The target is a SnoaL-like domain-containing protein from Alphaproteobacteria.

Target sequence: MTVKLPQPLVDYFAAKNRHDIDGMLIPFSPHATVRDEGKTHQGAVAIRDWMEATTRKYRVTVEVADATADGNAWRVAGIVSGNFPGSPATLHYNFTLADEGITRLDIGA

Starting nanobody, numbered sequentially rather than by an antibody scheme: QLQLVESGGGLVQAGGSMRLSCAASRNVGDFLVGWHRQAPGKQRELVAKIYGTATAYADSVKGRFTISRDNTKNTVYLQMNSLKVEDTAVYYCAAFDLLDGVTYWGQGTQVTVSS

Predicted complex (target, then binder):
Amino acid sequence: MTVKLPQPLVDYFAAKNRHDIDGMLIPFSPHATVRDEGKTHQGAVAIRDWMEATTRKYRVTVEVADATADGNAWRVAGIVSGNFPGSPATLHYNFTLADEGITRLDIGA
Amino acid sequence: QLQLVESGGGLVQAGGSMRLSCAASRNVGDFLVGWHRQAPGKQRELVAKIYGTATAYADSVKGRFTISRDNTKNTVYLQMNSLKVEDTAVYYCAAFDLLDGVTYWGQGTQVTVSS
């Protein structure tokens, strides 16, 4: 069952599909943590660098296929297209939200 | 280092408008700048933030408040429209420096919305 995403997540995916780094970053808490590809990126500086590098490397777009909520946790299944072997692929975006925005994002298969 | 000075607060009737200014002692174009507020007896909350051309708003103010900036004056603004009594708070400007991870705060400006 598809539910309406919270605005920070809507903004994040919209910016990601435009490859807009500033727009991808602003929904995040400056103290957030991102885990992707087995690596951890802590804080706004590291997260911005991660966004720039992955956008440059893969030029991904994401179609949200499904989303579920459990309190302030959101699990989003995205169909990801980009410059990588085996595109498109389904990835799972596990968000934690707070008043200041996204505080944690774990991406996995 | 970085000095932030808020201005423009005061008393306003419900339904009215007010613009707050946050004057920075130097360029903050590379900072994540935000307005926060603290009402009596409540925790401080984020109201709006700006980074580059991107903006974000708390649900409680979306559609009524607009954050903007003027890089030639090193100033960030908060335009507040359709003010409600529950908007009464001390409003703080904050700038987060992505280079050193430090947040700088102003001293705040009081906004009081009367019914």

All structures and outcomes here are computed predictions, and none has been checked in the lab.

What happens when the binder's CDR3 changes from phenylalanine 96 to tyrosine?

Prediction: The variant scores above the starting design and becomes the incumbent, the best design so far and the base for further substitutions. Phe96 rests against the target's Pro30, while Tyr96 also reaches its His31 and Ala44. Tyrosine keeps the aromatic ring and adds a hydroxyl, which may suit this spot where a target loop meets a helix.

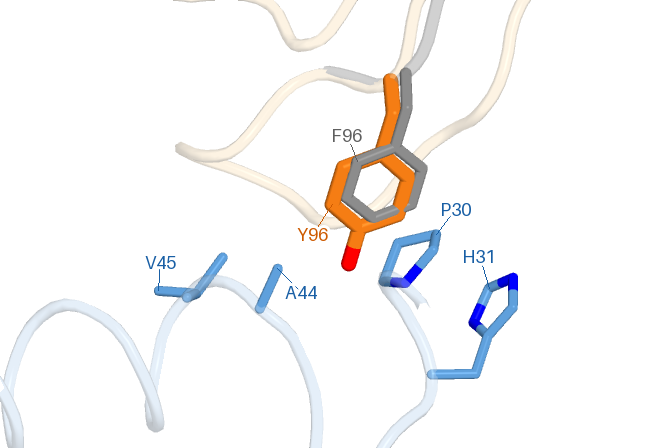
Phenylalanine 96 to tyrosine, with the old side chain gray, the new one orange, and target Pro30, His31, Ala44 and Val45 blue. These views use one predicted model apiece and draw its polar contacts as dashes; the description keeps to bonds found in a majority of the models.

How does alanine 54 to methionine fare in CDR2?

Prediction: It is computed to be strongly unfavorable. Ala54 tucks its methyl group against Asp22 and Ile26 on a target helix. With methionine there, no reliable arrangement of the complex emerges, perhaps because the long side chain crowds a close fit.

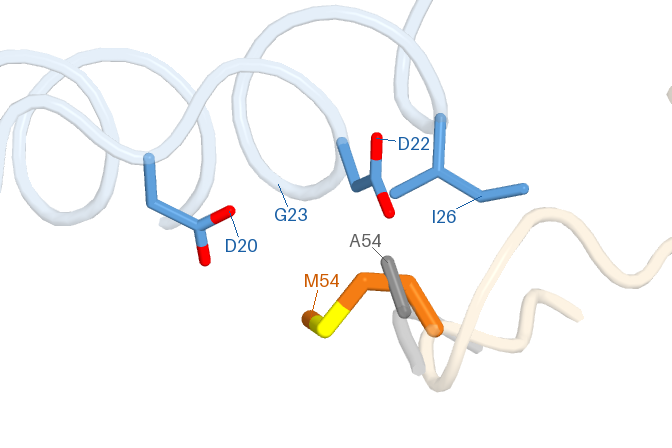
Alanine 54 to methionine, with target Asp20, Asp22, Gly23 and Ile26.

What about lysine 49 to proline, also in CDR2?

Prediction: This is predicted to be very harmful. Lys49 hydrogen bonds to the backbone of target Ile26, Phe28 and Glu100, and also lies against Ile26. Pro49 makes no consistent contact, and the binder docks differently. Proline cannot donate hydrogen bonds and constrains its own backbone, and either could contribute.

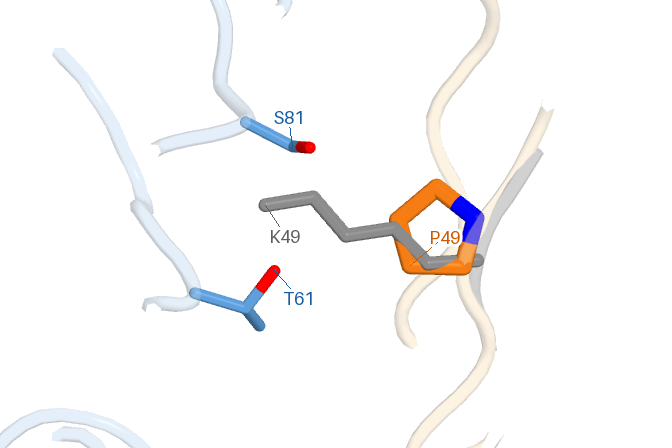
Lysine 49 to proline, with the old binder overlaid on the new pose near target Thr61 and Ser81.

What does alanine 54 to phenylalanine do?

Prediction: The variant scores far below the incumbent. Where alanine sits against target Asp22 and Ile26, phenylalanine leaves the binder's placement uncertain. Bulk is again a plausible cause, though there are no trustworthy new contacts to confirm it.

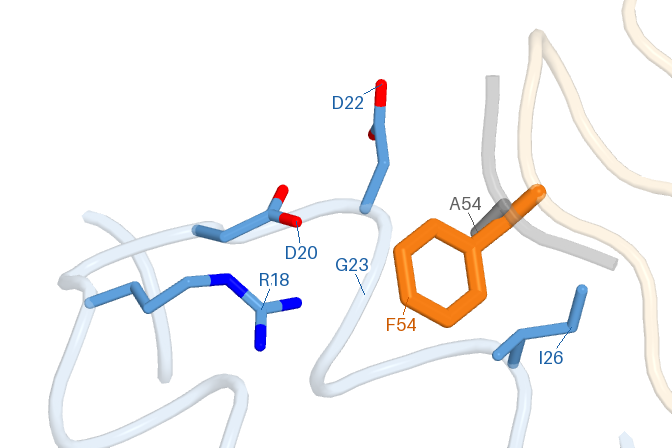
Alanine 54 to phenylalanine, with target Arg18, Asp20, Asp22, Gly23 and Ile26.

And alanine 54 to glycine?

Prediction: It is predicted to weaken binding greatly, so Ala54 stays. Glycine removes the methyl that meets target Asp22 and Ile26, and again the complex cannot be placed with confidence. With both larger and smaller residues losing, alanine seems to offer the right amount of filling, and perhaps a steadier backbone than glycine.

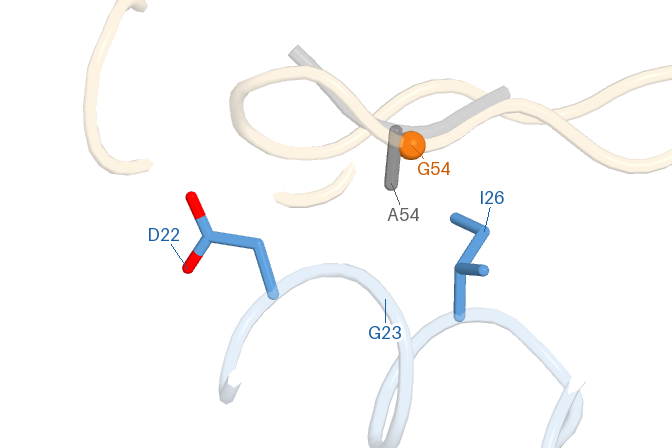
Alanine 54 to glycine, with target Asp22, Gly23 and Ile26.

What follows from glycine 52 to arginine, in the same loop?

Prediction: This is predicted to strengthen binding greatly, and Arg52 joins the incumbent. Gly52 only grazes target Asp22, whereas arginine lies against it and forms a salt bridge. The new positive charge also comes near the target's Arg48, but pairing with the acid apparently outweighs that repulsion.

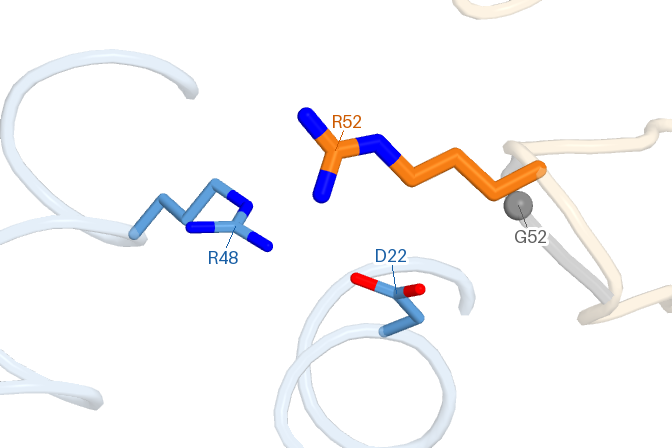
Glycine 52 to arginine, with target Asp22 and Arg48.

With Arg52 in place, what is the effect of returning tyrosine 96 to phenylalanine?

Prediction: The reversal is computed to be unfavorable, and Tyr96 stays. In this incumbent, tyrosine contacts target Pro30 and Ala44. Phenylalanine touches both plus His31, while the binder's framework residue Leu46 loses contact with target Glu100. Tyrosine has now won in both directions, but the local contacts alone do not explain why.

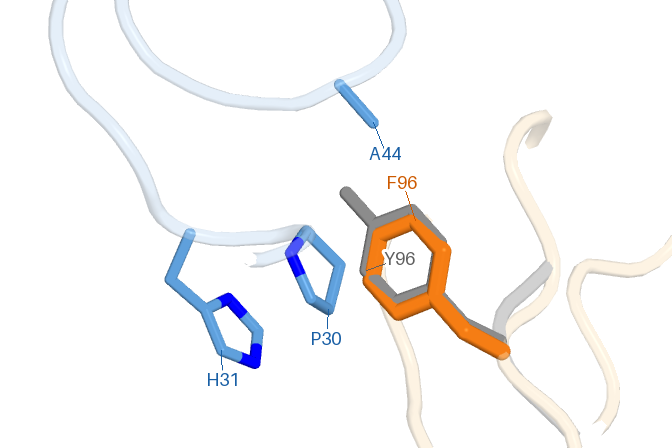
Tyrosine 96 to phenylalanine, with target Pro30, His31 and Ala44.

How does CDR2 respond to threonine 55 to valine?

Prediction: The substitution is predicted to be harmless but no gain, so it is not kept. These similarly shaped side chains both just brush target Ile26. Trading a hydroxyl for a methyl probably matters little with so slight a contact.

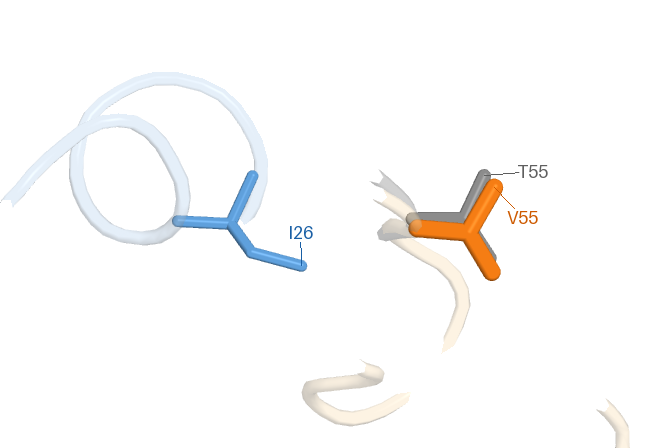
Threonine 55 to valine, with target Ile26.

What comes of tyrosine 51 to leucine, nearby in CDR2?

Prediction: It is predicted to be helpful, and Leu51 is carried forward. Tyr51 contacts target Asp22, Leu25, Ile26 and Arg48, with a hydrogen bond to Arg48. Leucine keeps only Asp22 and Leu25. Elsewhere, however, the binder's Leu32 in CDR1 now meets target Ile26, and its Tyr96 gains a hydrogen bond to the backbone of target Ala44. The smaller side chain may let the other loops settle more closely.

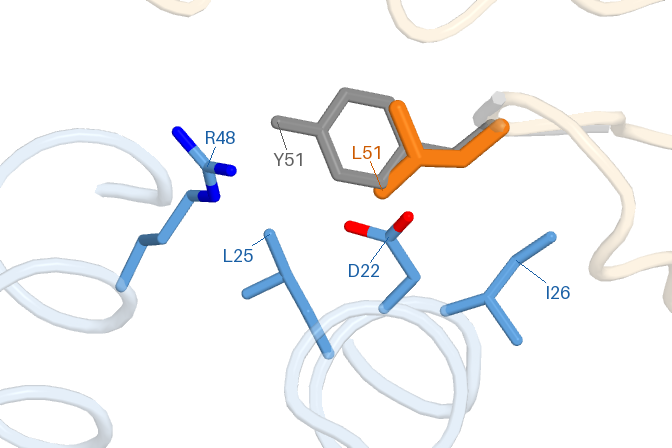
Tyrosine 51 to leucine, with target Asp22, Leu25, Ile26 and Arg48.

Where does arginine 52 to aspartate land?

Prediction: It scores below the incumbent. The salt bridge and packing with target Asp22 disappear, leaving one negative charge near another. Exchanging attraction for repulsion is the likely cost.

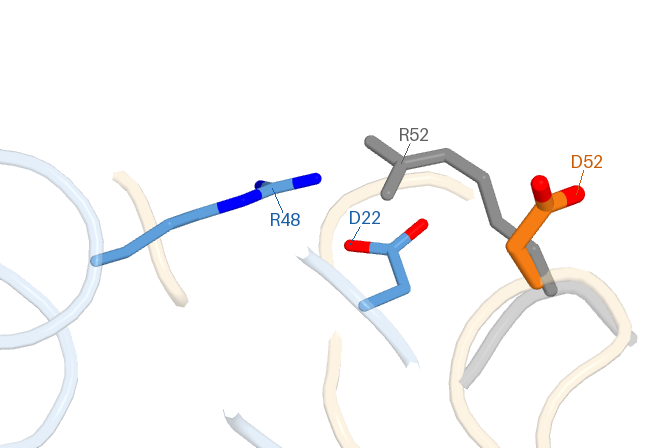
Arginine 52 to aspartate, with target Asp22 and Arg48.

What about threonine 55 to leucine?

Prediction: The variant scores about level with the incumbent, which keeps Thr55. Despite its extra length, leucine skims target Ile26 just as threonine does. This position appears to offer little to a more hydrophobic residue.

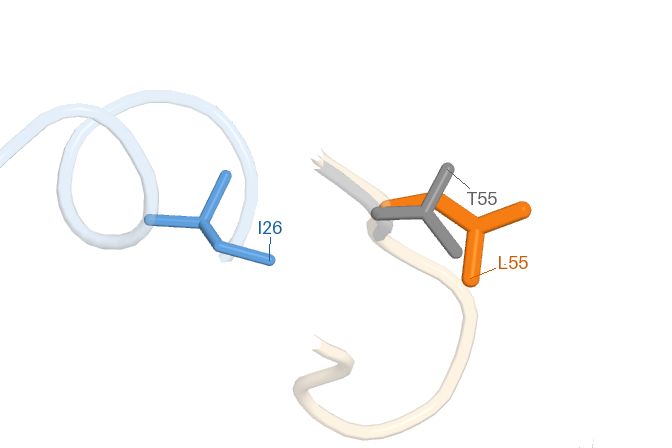
Threonine 55 to leucine, with target Ile26.

How does alanine 54 to phenylalanine fare now that the binder carries Leu51 and Arg52?

Prediction: It is computed to be unfavorable, though less severely than before. The ring adds target Asp20 and Gly23 to alanine's contacts with Asp22 and Ile26. The binder's Leu51 gains contact with target Ile26 as its Leu32 loses it. At target Asp99, the binder loses a backbone hydrogen bond from Leu46, along with the nearby like charge of Glu45. The ring seems to win its extra contacts by shifting the rest of the interface.

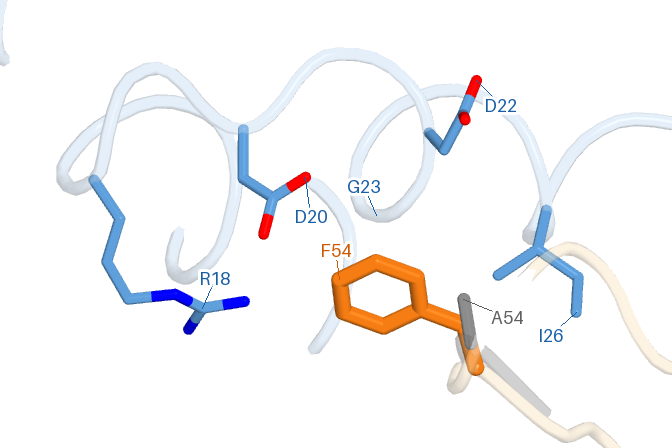
Alanine 54 to phenylalanine in the updated binder, with target Arg18, Asp20, Asp22, Gly23 and Ile26.

What does leucine 98 to isoleucine do in CDR3?

Prediction: This is predicted to weaken binding. Leu98 nestles against target Leu25 and Ala44, whereas isoleucine makes only glancing contact with target Val45 and Arg48. The two are isomers, so shape is the probable issue: isoleucine branches closer to the backbone and seems not to reach the same patch.

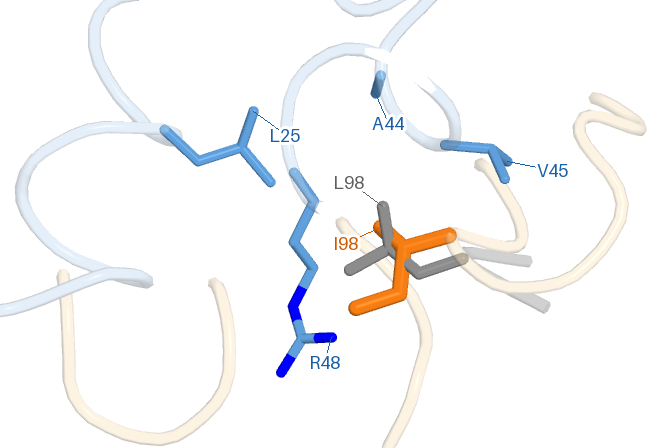
Leucine 98 to isoleucine, with target Leu25, Ala44, Val45 and Arg48.

How about arginine 52 to phenylalanine?

Prediction: The substitution is predicted to be very harmful. Phenylalanine still lies against target Asp22 but cannot form a salt bridge. The binder's Leu32 also loses target Ile26, while target Ala44 loses both the hydrogen bond from binder Tyr96 and the packing from binder Leu98. Bulk apparently cannot replace the charge, and these wider losses may explain why the drop is larger than with aspartate.

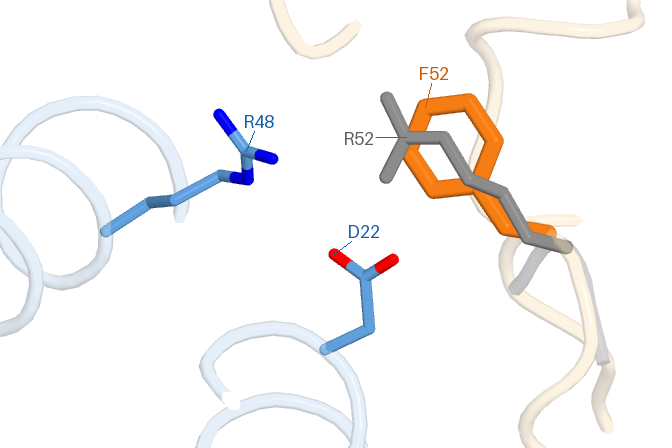
Arginine 52 to phenylalanine, with target Asp22 and Arg48.

What is the effect of lysine 49 to asparagine?

Prediction: It scores far below the incumbent. Asparagine still touches target Ile26 but makes none of lysine's hydrogen bonds to the target backbone. The binder's Leu46 also loses its hydrogen bond to target Asp99, and its Glu45 no longer sits near that acid. Taken with the proline variant, this suggests that the site needs lysine's reach and charged tip.

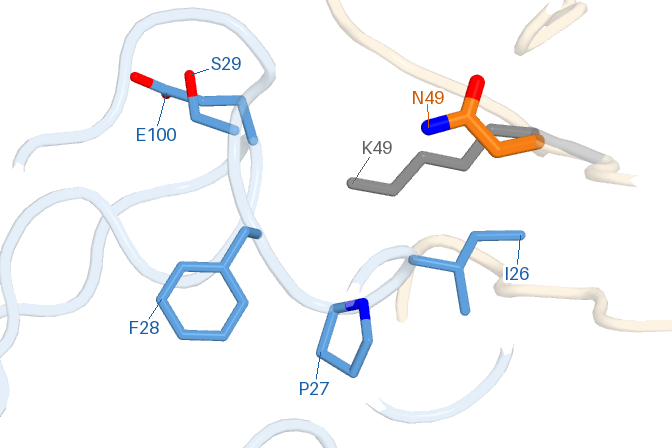
Lysine 49 to asparagine, with target Ile26, Pro27, Phe28, Ser29 and Glu100.

And leucine 98 to proline?

Prediction: This is computed to be strongly unfavorable. Leucine's packing against target Leu25 and Ala44 gives way to a faint touch on Val45. The binder's Leu46 loses its contacts with target Asp99 and Glu100, and its Leu51 replaces Leu32 against target Ile26. Like isoleucine, proline misses the hydrophobic patch, and it may also reshape CDR3.

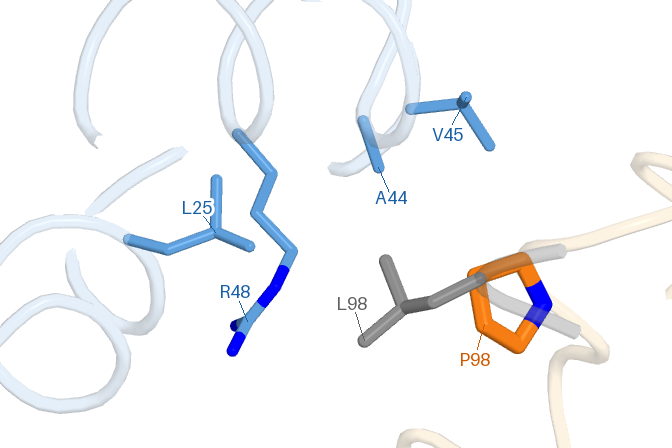
Leucine 98 to proline, with target Leu25, Ala44, Val45 and Arg48.

What happens with aspartate 97 to asparagine, next door in CDR3?

Prediction: It is computed to be roughly neutral, and the incumbent keeps Asp97. Either residue only grazes target Val45, so the charge here probably contributes little to the interface.

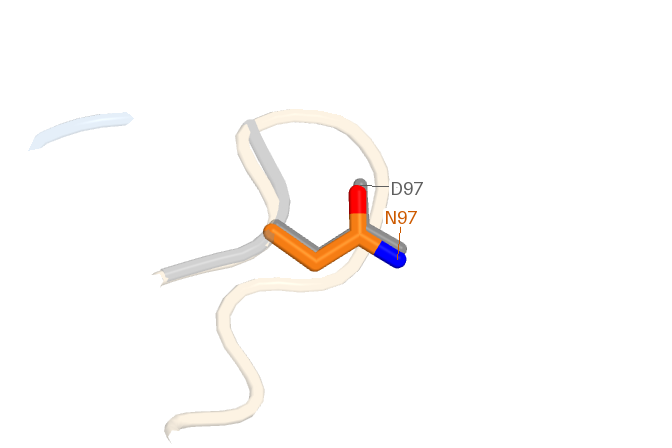
Aspartate 97 to asparagine, with no target residue close enough to draw.

The best design overall combines phenylalanine 96 to tyrosine, glycine 52 to arginine and tyrosine 51 to leucine. It scores far above the starting nanobody, and its interface is predicted with confidence.

Final sequence: QLQLVESGGGLVQAGGSMRLSCAASRNVGDFLVGWHRQAPGKQRELVAKILRTATAYADSVKGRFTISRDNTKNTVYLQMNSLKVEDTAVYYCAAYDLLDGVTYWGQGTQVTVSS

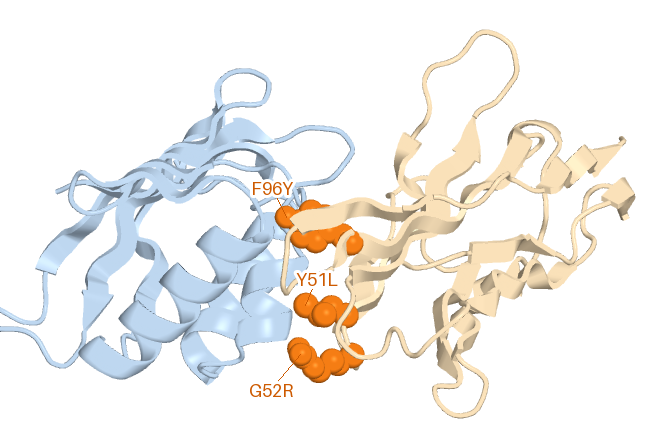
The final complex, with the target pale blue, the binder pale orange, and the substituted Leu51, Arg52 and Tyr96 side chains as orange spheres.

Against this target, the predictions favor a binder with two long, positive side chains in CDR2. Lys49 hydrogen bonds to the backbone of target Ile26, Phe28 and Glu100, while Arg52 pairs with target Asp22. Around them, fit appears to count for more than size: alanine is preferred at binder position 54, against target Asp22 and Ile26, and leucine is preferred over tyrosine at 51. In CDR3, the predictions favor tyrosine at 96, packing by target Pro30 and hydrogen bonding to the Ala44 backbone, and leucine at 98, covering target Leu25 and Ala44.

They argue against removing either positive residue, enlarging or shrinking Ala54, putting isoleucine at 98, or placing proline at 49 or 98. The substitutions tried at binder positions 55 and 97 make little difference. It is also worth preserving the supporting contacts, binder Leu32 on target Ile26 and binder Leu46 on target Asp99 and Glu100, since a variant can gain contacts at one position, lose them elsewhere and score lower overall.